Client: The target is mandibular organ-inhibiting hormone from Libinia emarginata: QIFDPSCKGLYDRGLFSDLEHVCKDCYNLYRNPQVTSACRVNCYSNRVFRQCMEDLLLMEDFDKYARAIQTV

The starting antibody Fv, numbered sequentially along each chain, is: VH: QVQLQQSGPRLVRPSQTLSLTCAISGDSVSGDKVEWSWIRQSPSRGLEWLGRTEYVFRWNNDYAVSVKSRITVNPDTSRNQFTLQLNSVTPEDTALYYCARLTEVPGSLFGVYFDYWGQGTLVTVSS VL: QSALTQPASVSGSPGQSITISCTGTSSEVEYFDYVNWYQQHPDKAPKVLLYEVSKRPSGVSSRFSGSKSGNTASLTISGLQAEDQADYHCSSEAELGVWVFGGGTKLTVL

In silico complex, binder last:
């Protein structure tokens, strides 16, 4: 999934791929497609995405994902 | 200890703007894993969530559909407070208004609830 | 957007168990575990009793329990006491970031 209408910033396939990977990996944890959909809300700028990062042990990379979210 | 202190007028005339302020102590309006909401209560409609502001990667705001065209909720980091503006009020907006903090339980995707509430401000909209 | 549906009132005698229902849409109740319950005594702000359908914050009696089935969540109060006389509100997240409350249920203990 490359384009999200809620994203108003820079279209960057690499950044979108990084963000989408978090939500897809989160699906493997929760096995609930509604959770994966919630992860994408507001161009990934939401508490489900942050919780997914925590559960996937990605918080050491917080600044990377925050900058991506703020860019897209 | 988190405390929410409300201020603002108690009487507003129809068509004017209702403005309320919620001052926060013991936490930050830009704090992690919290969001800040306005909720009102009336005998006819019960509790009614109006809108929120939060900082997650950036400032996010959401509003109830019923008031979305008239409401703004703004954070103020310099004063550590957040405000409600509700435009074009009518007598139907008469209610007890609360500000509230919603907290996220660590390690829980779904554990989110309102844990601290302001003291309440009864606002009457009348000519 | 849609309000959660609760009965307007419920009553019970001391020592009995009572159940209050909260019915919503699939996104409000079935698909996620966002349903919360709040107790409100007169002239007081609401206080959380249960979150995440059935979890109790520290300090909340085990007499309060919660469950859900389909689009209906339930609050059960066992061993009813006079102090349980209050209003009870359910809430959920209708969309991420958008909250709704039920209409509230007045519990009378007699």
């Amino acid at each position: 999934q490359i384009f999200d209408p809620s994203c108003k910033g820079l279209y960057d396939r690499g950044l979108f791929s990084d963000l989408e990977h978090v939500c897809k990996d989160c699906y493997n944890l929760y096995r609930n497609p509604q959770v994966t959909s919630a992860c994408r809300v507001n161009c990934y700028s939401n508490r489900v995405f942050r919780q997914c990062m925590e559960d996937l042990l990605l918080m050491e990379d917080f600044d990377k994902y925050a900058r991506a979210i703020q860019t897209v | 200890q988190v405390q929410l202190q409300q201020s603002g007028p108690r009487l507003v005339r129809p068509s004017q703007t209702l403005s309320l302020t919620c001052a926060i102590s013991g936490d930050s309006v830009s704090g992690d894993k919290v969001e800040w909401s306005w909720i009102r209560q009336s005998p006819s409609r019960g509790l009614e969530w109006l809108g929120r502001t939060e900082y997650v990667f950036r400032w996010n705001n959401d509003y109830a559909v019923s008031v979305k065209s008239r409401i703004t909720v703004n954070p103020d980091t310099s004063r550590n407070q957040f405000t409600l503006q509700l435009n074009s009020v009518t007598p139907e907006d008469t209610a007890l208004y609360y500000c509230a903090r919603l907290t996220e339980v660590p390690g829980s995707l779904f554990g989110v609830y309102f844990d601290y509430w302001g003291q309440g401000t009864l606002v009457t909209v009348s000519s | 957007q849609s309000a959660l549906t609760q009965p307007a009132s419920v009553s019970g005698s001391p020592g009995q168990s009572i159940t209050i229902s909260c019915t919503g849409t699939s996104s409000e109740v079935e698909y996620f575990d966002y349903v919360n319950w709040y107790q409100q005594h007169p002239d007081k702000a609401p206080k959380v009793l249960l979150y995440e359908v059935s979890k109790r914050p520290s300090g909340v009696s085990s007499r309060f329990s919660g469950s859900k089935s389909g689009n209906t969540a339930s609050l059960t109060i066992s061993g009813l006491q006079a102090e349980d006389q209050a209003d009870y509100h359910c809430s959920s997240e209708a969309e991420l970031g958008v909250w709704v409350f039920g209409g509230g249920t007045k519990l009378t203990v007699l």

Consultant: All structures and binding effects here are computed predictions, not measurements.

Client: With H: for heavy chain, L: for light and no prefix for the target, the first trial swaps H:glycine 31 to serine and L:glutamate 30 to alanine. Neither has a steady target contact. Are they predicted to be worth keeping?

Consultant: Not especially; predicted binding barely changes, so the start remains the current lead. Neither replacement engages the target, which probably explains it.

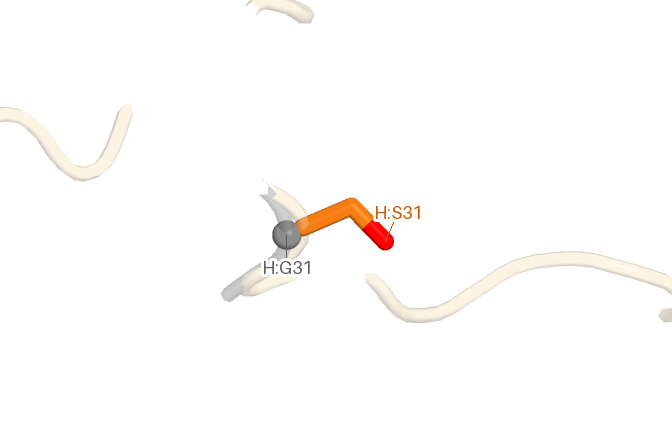
H:glycine 31 to serine, with no target residue near enough to draw; close-ups show old side chains gray, new ones orange and target residues blue. Only one of the repeated predictions is pictured each time, with dashes for its possible hydrogen bonds; only those that persist from model to model count as bonds in the text.

Client: Next are H:glutamate 54 to aspartate and H:tryptophan 59 to proline, also without steady contacts. A predicted improvement or regression?

Consultant: A regression. The replacements make no steady contacts either, but H:Asp32 loses its salt bridge to Arg50, and H:Val56 and H:Arg58 lose contacts with Ser45. Proline may distort the CDR-H2 loop, though this trial doesn't isolate it.

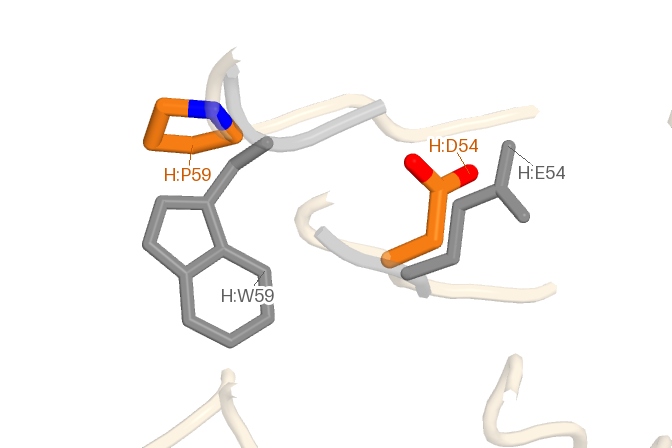
H:glutamate 54 to aspartate and H:tryptophan 59 to proline, with no target residue nearby.

Client: Take H:serine 108 to asparagine and H:leucine 109 to phenylalanine. The serine grazes Gln51; the leucine rests against Tyr30, Val35, Val48 and Gln51. Which is predicted to bind more strongly, variant or current lead?

Consultant: The current lead. The variant docks differently, with H:Phe109 against Phe3 and Tyr11 and H:Asn108 unengaged. The ring may be too bulky for leucine's site.

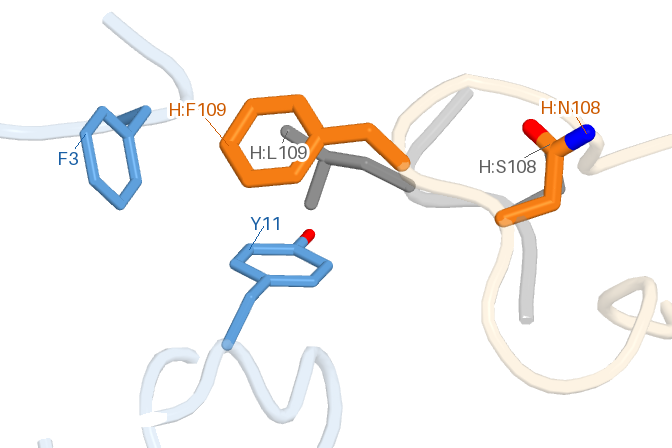
H:leucine 109 to phenylalanine and H:serine 108 to asparagine, overlaid in the new pose near Phe3 and Tyr11.

Client: Would L:glutamate 28 to aspartate and L:glutamate 95 to tyrosine be worth adopting? Neither glutamate steadily touches the target.

Consultant: No, predicted binding declines sharply. No reliable pose emerges, so contacts can't explain why.

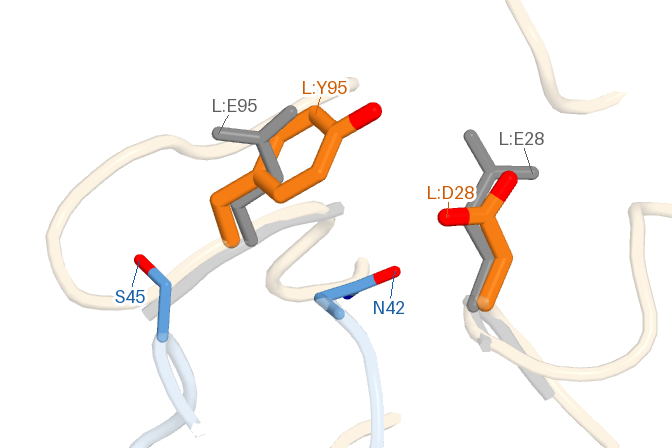
L:glutamate 95 to tyrosine and L:glutamate 28 to aspartate, overlaid in the new pose with Asn42 and Ser45.

Client: Consider L:phenylalanine 32 to asparagine and L:glutamate 93 to tryptophan. The phenylalanine touches Gln34 and Val35; the glutamate forms a salt bridge with Arg47. Improvement or regression?

Consultant: Neither; it is predicted to perform on par. In a shifted pose, L:Asn32 keeps Gln34 and L:Trp93 lies against Ala38 and Val48. New hydrophobic contact may offset the lost salt bridge.

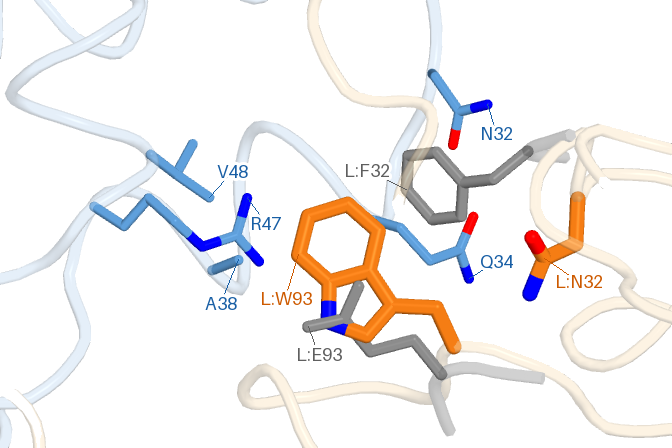
L:glutamate 93 to tryptophan and L:phenylalanine 32 to asparagine, overlaid in the new pose near Gln34, Ala38, Arg47 and Val48.

Client: Rank H:tyrosine 55 to histidine with H:phenylalanine 57 to valine against the current lead. The tyrosine brushes Gln70. The phenylalanine nestles among Ser45, Phe49, Arg50, Met53, Phe62, Ala66 and Ile69, its backbone hydrogen-bonding to Gln70.

Consultant: The current lead is predicted to bind more strongly. H:His55 has no steady contact, and H:Val57 reaches only Ala66, Ile69 and Gln70. Valine probably underfills this largely hydrophobic pocket between helices, though either swap could contribute.

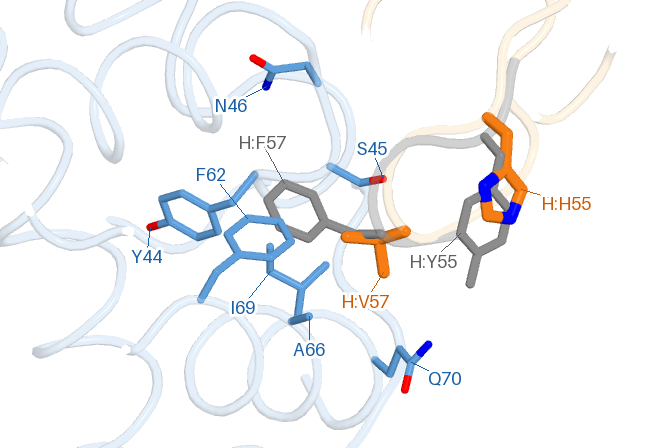
H:phenylalanine 57 to valine and H:tyrosine 55 to histidine, near Ser45, Phe62, Ala66, Ile69 and Gln70.

Client: Is H:serine 30 to threonine worth keeping? The serine has no steady contact.

Consultant: Not especially; modelled binding hardly moves. Threonine is also unengaged, but the pose shifts, and Arg50 pairs with H:Glu54 instead of H:Asp32. Such exchanges may cancel out.

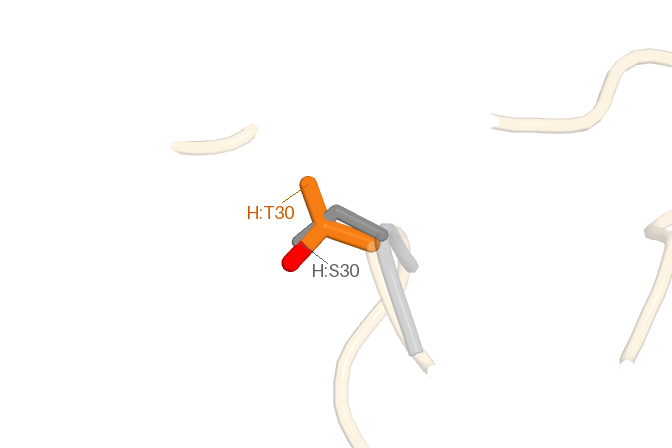
H:serine 30 to threonine, overlaid in the new pose with no target residue nearby.

Client: Now H:lysine 33 to glycine with L:glutamate 28 to aspartate. Only the lysine engages the target, through a salt bridge to its Glu54. Improvement or regression?

Consultant: A large predicted regression, with no dependable pose. Glycine cannot form that bridge and may loosen the loop. The light-chain swap also featured in the earlier sharp decline, so both are suspects.

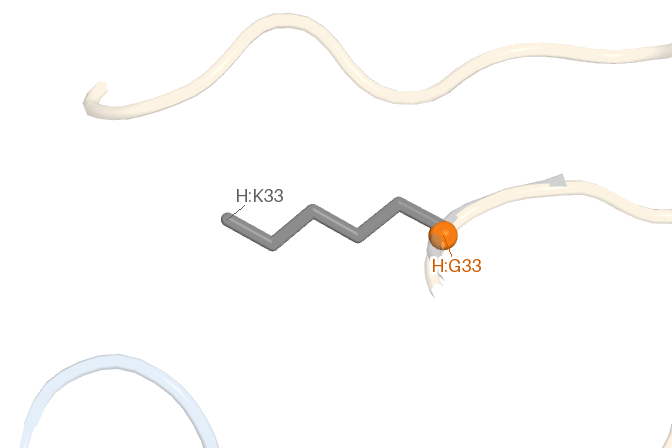
H:lysine 33 to glycine, overlaid in the new pose with no target residue nearby.

Client: Pair H:lysine 33 to glycine with H:glutamate 104 to aspartate instead. That glutamate leans on Arg47 and forms a salt bridge with Arg50. Which design ranks higher?

Consultant: The current lead is expected to bind more strongly. The variant's placement is uncertain, but removing one charged side chain and shortening another plausibly disrupts charge pairing with the target helix.

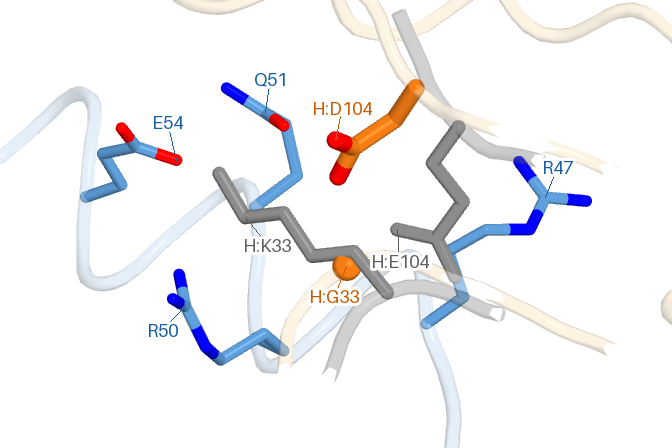
H:glutamate 104 to aspartate and H:lysine 33 to glycine, with target Arg47, Arg50, Gln51 and Glu54.

Client: Would H:phenylalanine 57 to tryptophan, in the pocket, and L:glutamate 93 to tyrosine, at the Arg47 bridge, be worth adopting?

Consultant: No, predicted binding declines. H:Trp57 adds Leu19, Tyr44 and Tyr65 but loses Arg50 and Met53, while neighbouring H:Arg58 lets go of Ser45 and Ile69. L:Tyr93 only skims Arg47. The larger ring may displace its loop, and tyrosine seems to offer little in exchange for the bridge.

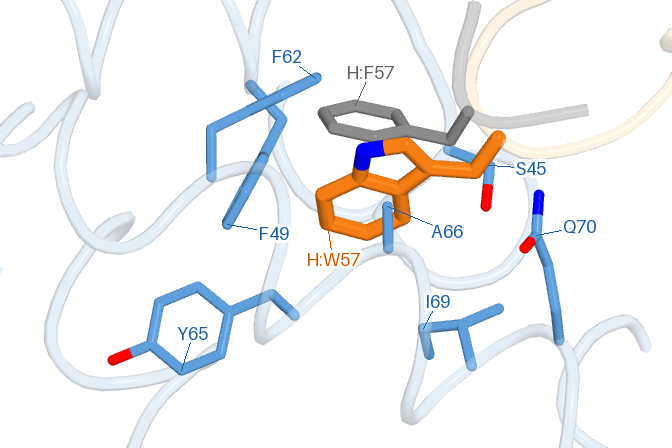
H:phenylalanine 57 to tryptophan, among Phe49, Phe62, Tyr65, Ala66 and Ile69.

Client: What about L:glutamate 30 to alanine with L:tryptophan 99 to phenylalanine? Neither has a steady contact. Improvement or regression?

Consultant: A predicted improvement, and it becomes the current lead. L:Ala30 stays unengaged and L:Phe99 just brushes Arg47. Some contacts disappear, including the bridge from H:Glu104 to Arg50, so contacts don't explain the gain. The first trial included the alanine without benefit, which hints at L:Phe99 but doesn't isolate it.

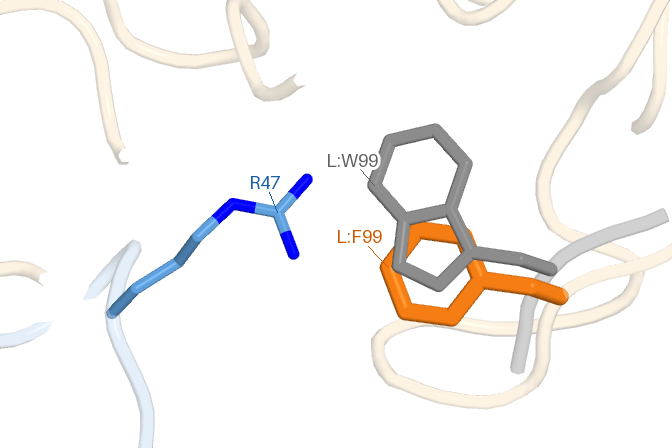
L:tryptophan 99 to phenylalanine, beside Arg47.

Client: Rank L:valine 53 to alanine with L:glutamate 95 to arginine against that lead. Neither old residue steadily contacts the target.

Consultant: The variant is predicted to be stronger, and both swaps carry forward. Neither replacement engages the target, but Gln34 gains contact with H:Phe110 and a hydrogen bond from the L:Ala30 backbone, while losing L:Phe32. The benefit may be indirect and can't be assigned to either swap.

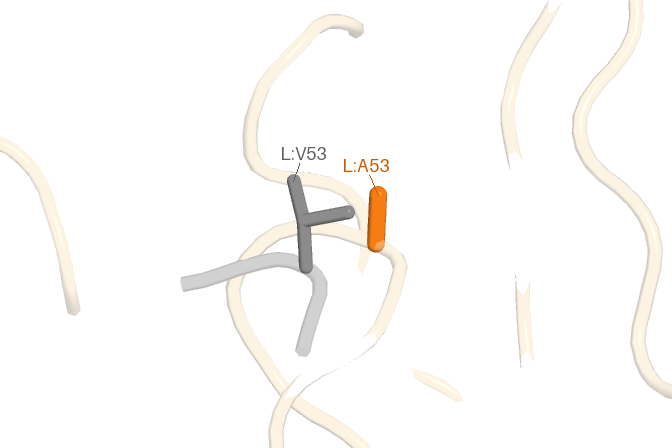
L:valine 53 to alanine, with no target residue nearby.

Client: Would H:glutamate 54 to aspartate be worth keeping alone? The glutamate now grazes Ser45, Asn46 and Arg47.

Consultant: Yes, predicted binding improves, making this the current lead. Aspartate has no steady contact and H:Glu35 loses a bridge to Arg47, so the reason is unclear; perhaps the shorter side chain relieves crowding. This casts more suspicion on the proline it accompanied earlier, although the background has changed.

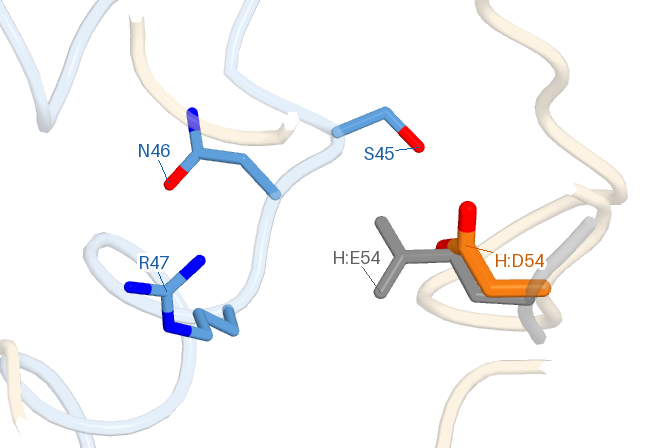
H:glutamate 54 to aspartate, near Ser45, Asn46 and Arg47.

Client: H:lysine 33 to glycine and H:glutamate 104 to aspartate return on this lead. The lysine touches Arg50 and pairs with target Glu54; the glutamate touches Arg47 and again pairs with Arg50. Improvement or regression?

Consultant: A predicted regression. Neither replacement holds a steady contact. Losing both bridges and the accompanying packing is the likely cost.

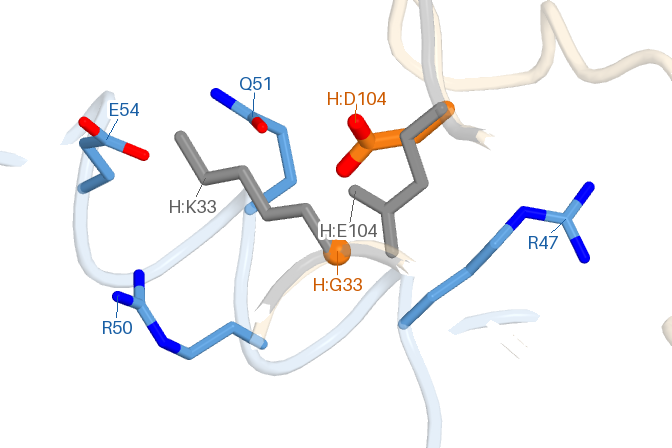
H:glutamate 104 to aspartate and H:lysine 33 to glycine, beside target Arg47, Arg50, Gln51 and Glu54.

Client: How does H:phenylalanine 57 to tryptophan with H:leucine 109 to proline rank? The phenylalanine still fills its pocket, and the leucine touches Tyr30, Val35, Val48 and Gln51.

Consultant: The current lead has the stronger predicted binding. H:Trp57 keeps the pocket contacts, while H:Pro109 loses Gln51 and gains a backbone hydrogen bond to Arg47. H:Arg58 again loses Ser45 and Ile69, suggesting tryptophan disturbs its neighbours, though proline may contribute too.

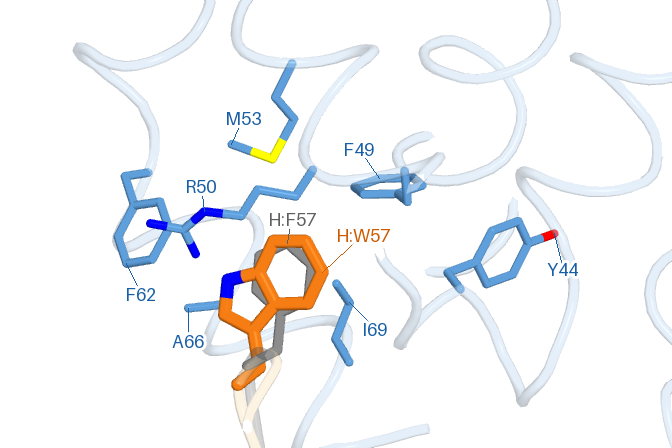
H:phenylalanine 57 to tryptophan, among Tyr44, Phe49, Met53, Phe62 and Ile69.

Client: Are H:glutamate 104 to glutamine and L:tyrosine 31 to glutamine worth adopting? The glutamate contacts Arg47 and Arg50, and the tyrosine lies against Gln34.

Consultant: Not especially; predicted binding barely changes, so the current lead stays. H:Gln104 keeps Arg47 but lacks the Arg50 bridge, and the L:Gln31 backbone hydrogen-bonds to Gln34. Length may matter more than charge at H:104, or new hydrogen bonds may compensate.

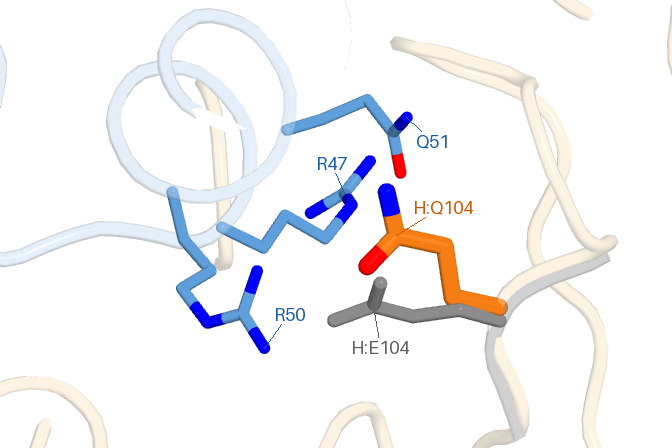
H:glutamate 104 to glutamine, near Arg47, Arg50 and Gln51.

Client: Which design is best overall?

Consultant: The one combining H:glutamate 54 to aspartate, L:glutamate 30 to alanine, L:valine 53 to alanine, L:glutamate 95 to arginine and L:tryptophan 99 to phenylalanine. It is predicted to bind far better than the start, with a confidently modelled interface: VH: QVQLQQSGPRLVRPSQTLSLTCAISGDSVSGDKVEWSWIRQSPSRGLEWLGRTDYVFRWNNDYAVSVKSRITVNPDTSRNQFTLQLNSVTPEDTALYYCARLTEVPGSLFGVYFDYWGQGTLVTVSS VL: QSALTQPASVSGSPGQSITISCTGTSSEVAYFDYVNWYQQHPDKAPKVLLYEASKRPSGVSSRFSGSKSGNTASLTISGLQAEDQADYHCSSEARLGVFVFGGGTKLTVL

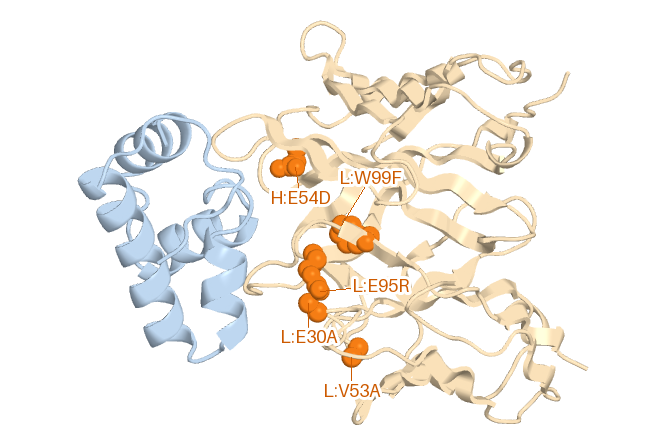
The whole final complex, target pale blue and binder pale orange, with side chains that differ from the start as orange spheres.

Client: What does this target want from a binder?

Consultant: The predictions favor well-fitted hydrophobic side chains against its helices: phenylalanine at H:57 in the pocket around Phe49, Met53, Phe62 and Ile69, and leucine at H:109 against Tyr30, Val35 and Val48. H:Phe110 and L:Leu96 extend that cover over Ala38.

Around these, they favor long side chains that reach the target's charges: H:Lys33 to Glu54, H:Glu104 to Arg50 and L:Glu93 to Arg47. Glutamine at H:104 and tryptophan at L:93 appear tolerable in the pairs tried. H:Val56, H:Arg58 and H:Asn60 supply hydrogen bonds around Asn42 and Ser45.

The predicted gains come from positions with little or no direct contact, mostly through smaller side chains, though such positions aren't automatically safe. With the caution that every losing trial involves paired swaps, the predictions argue against resizing H:Phe57, replacing H:Leu109 with a ring, trimming H:Lys33 and H:Glu104, and introducing proline at H:59, aspartate at L:28 or tyrosine at L:93 or L:95.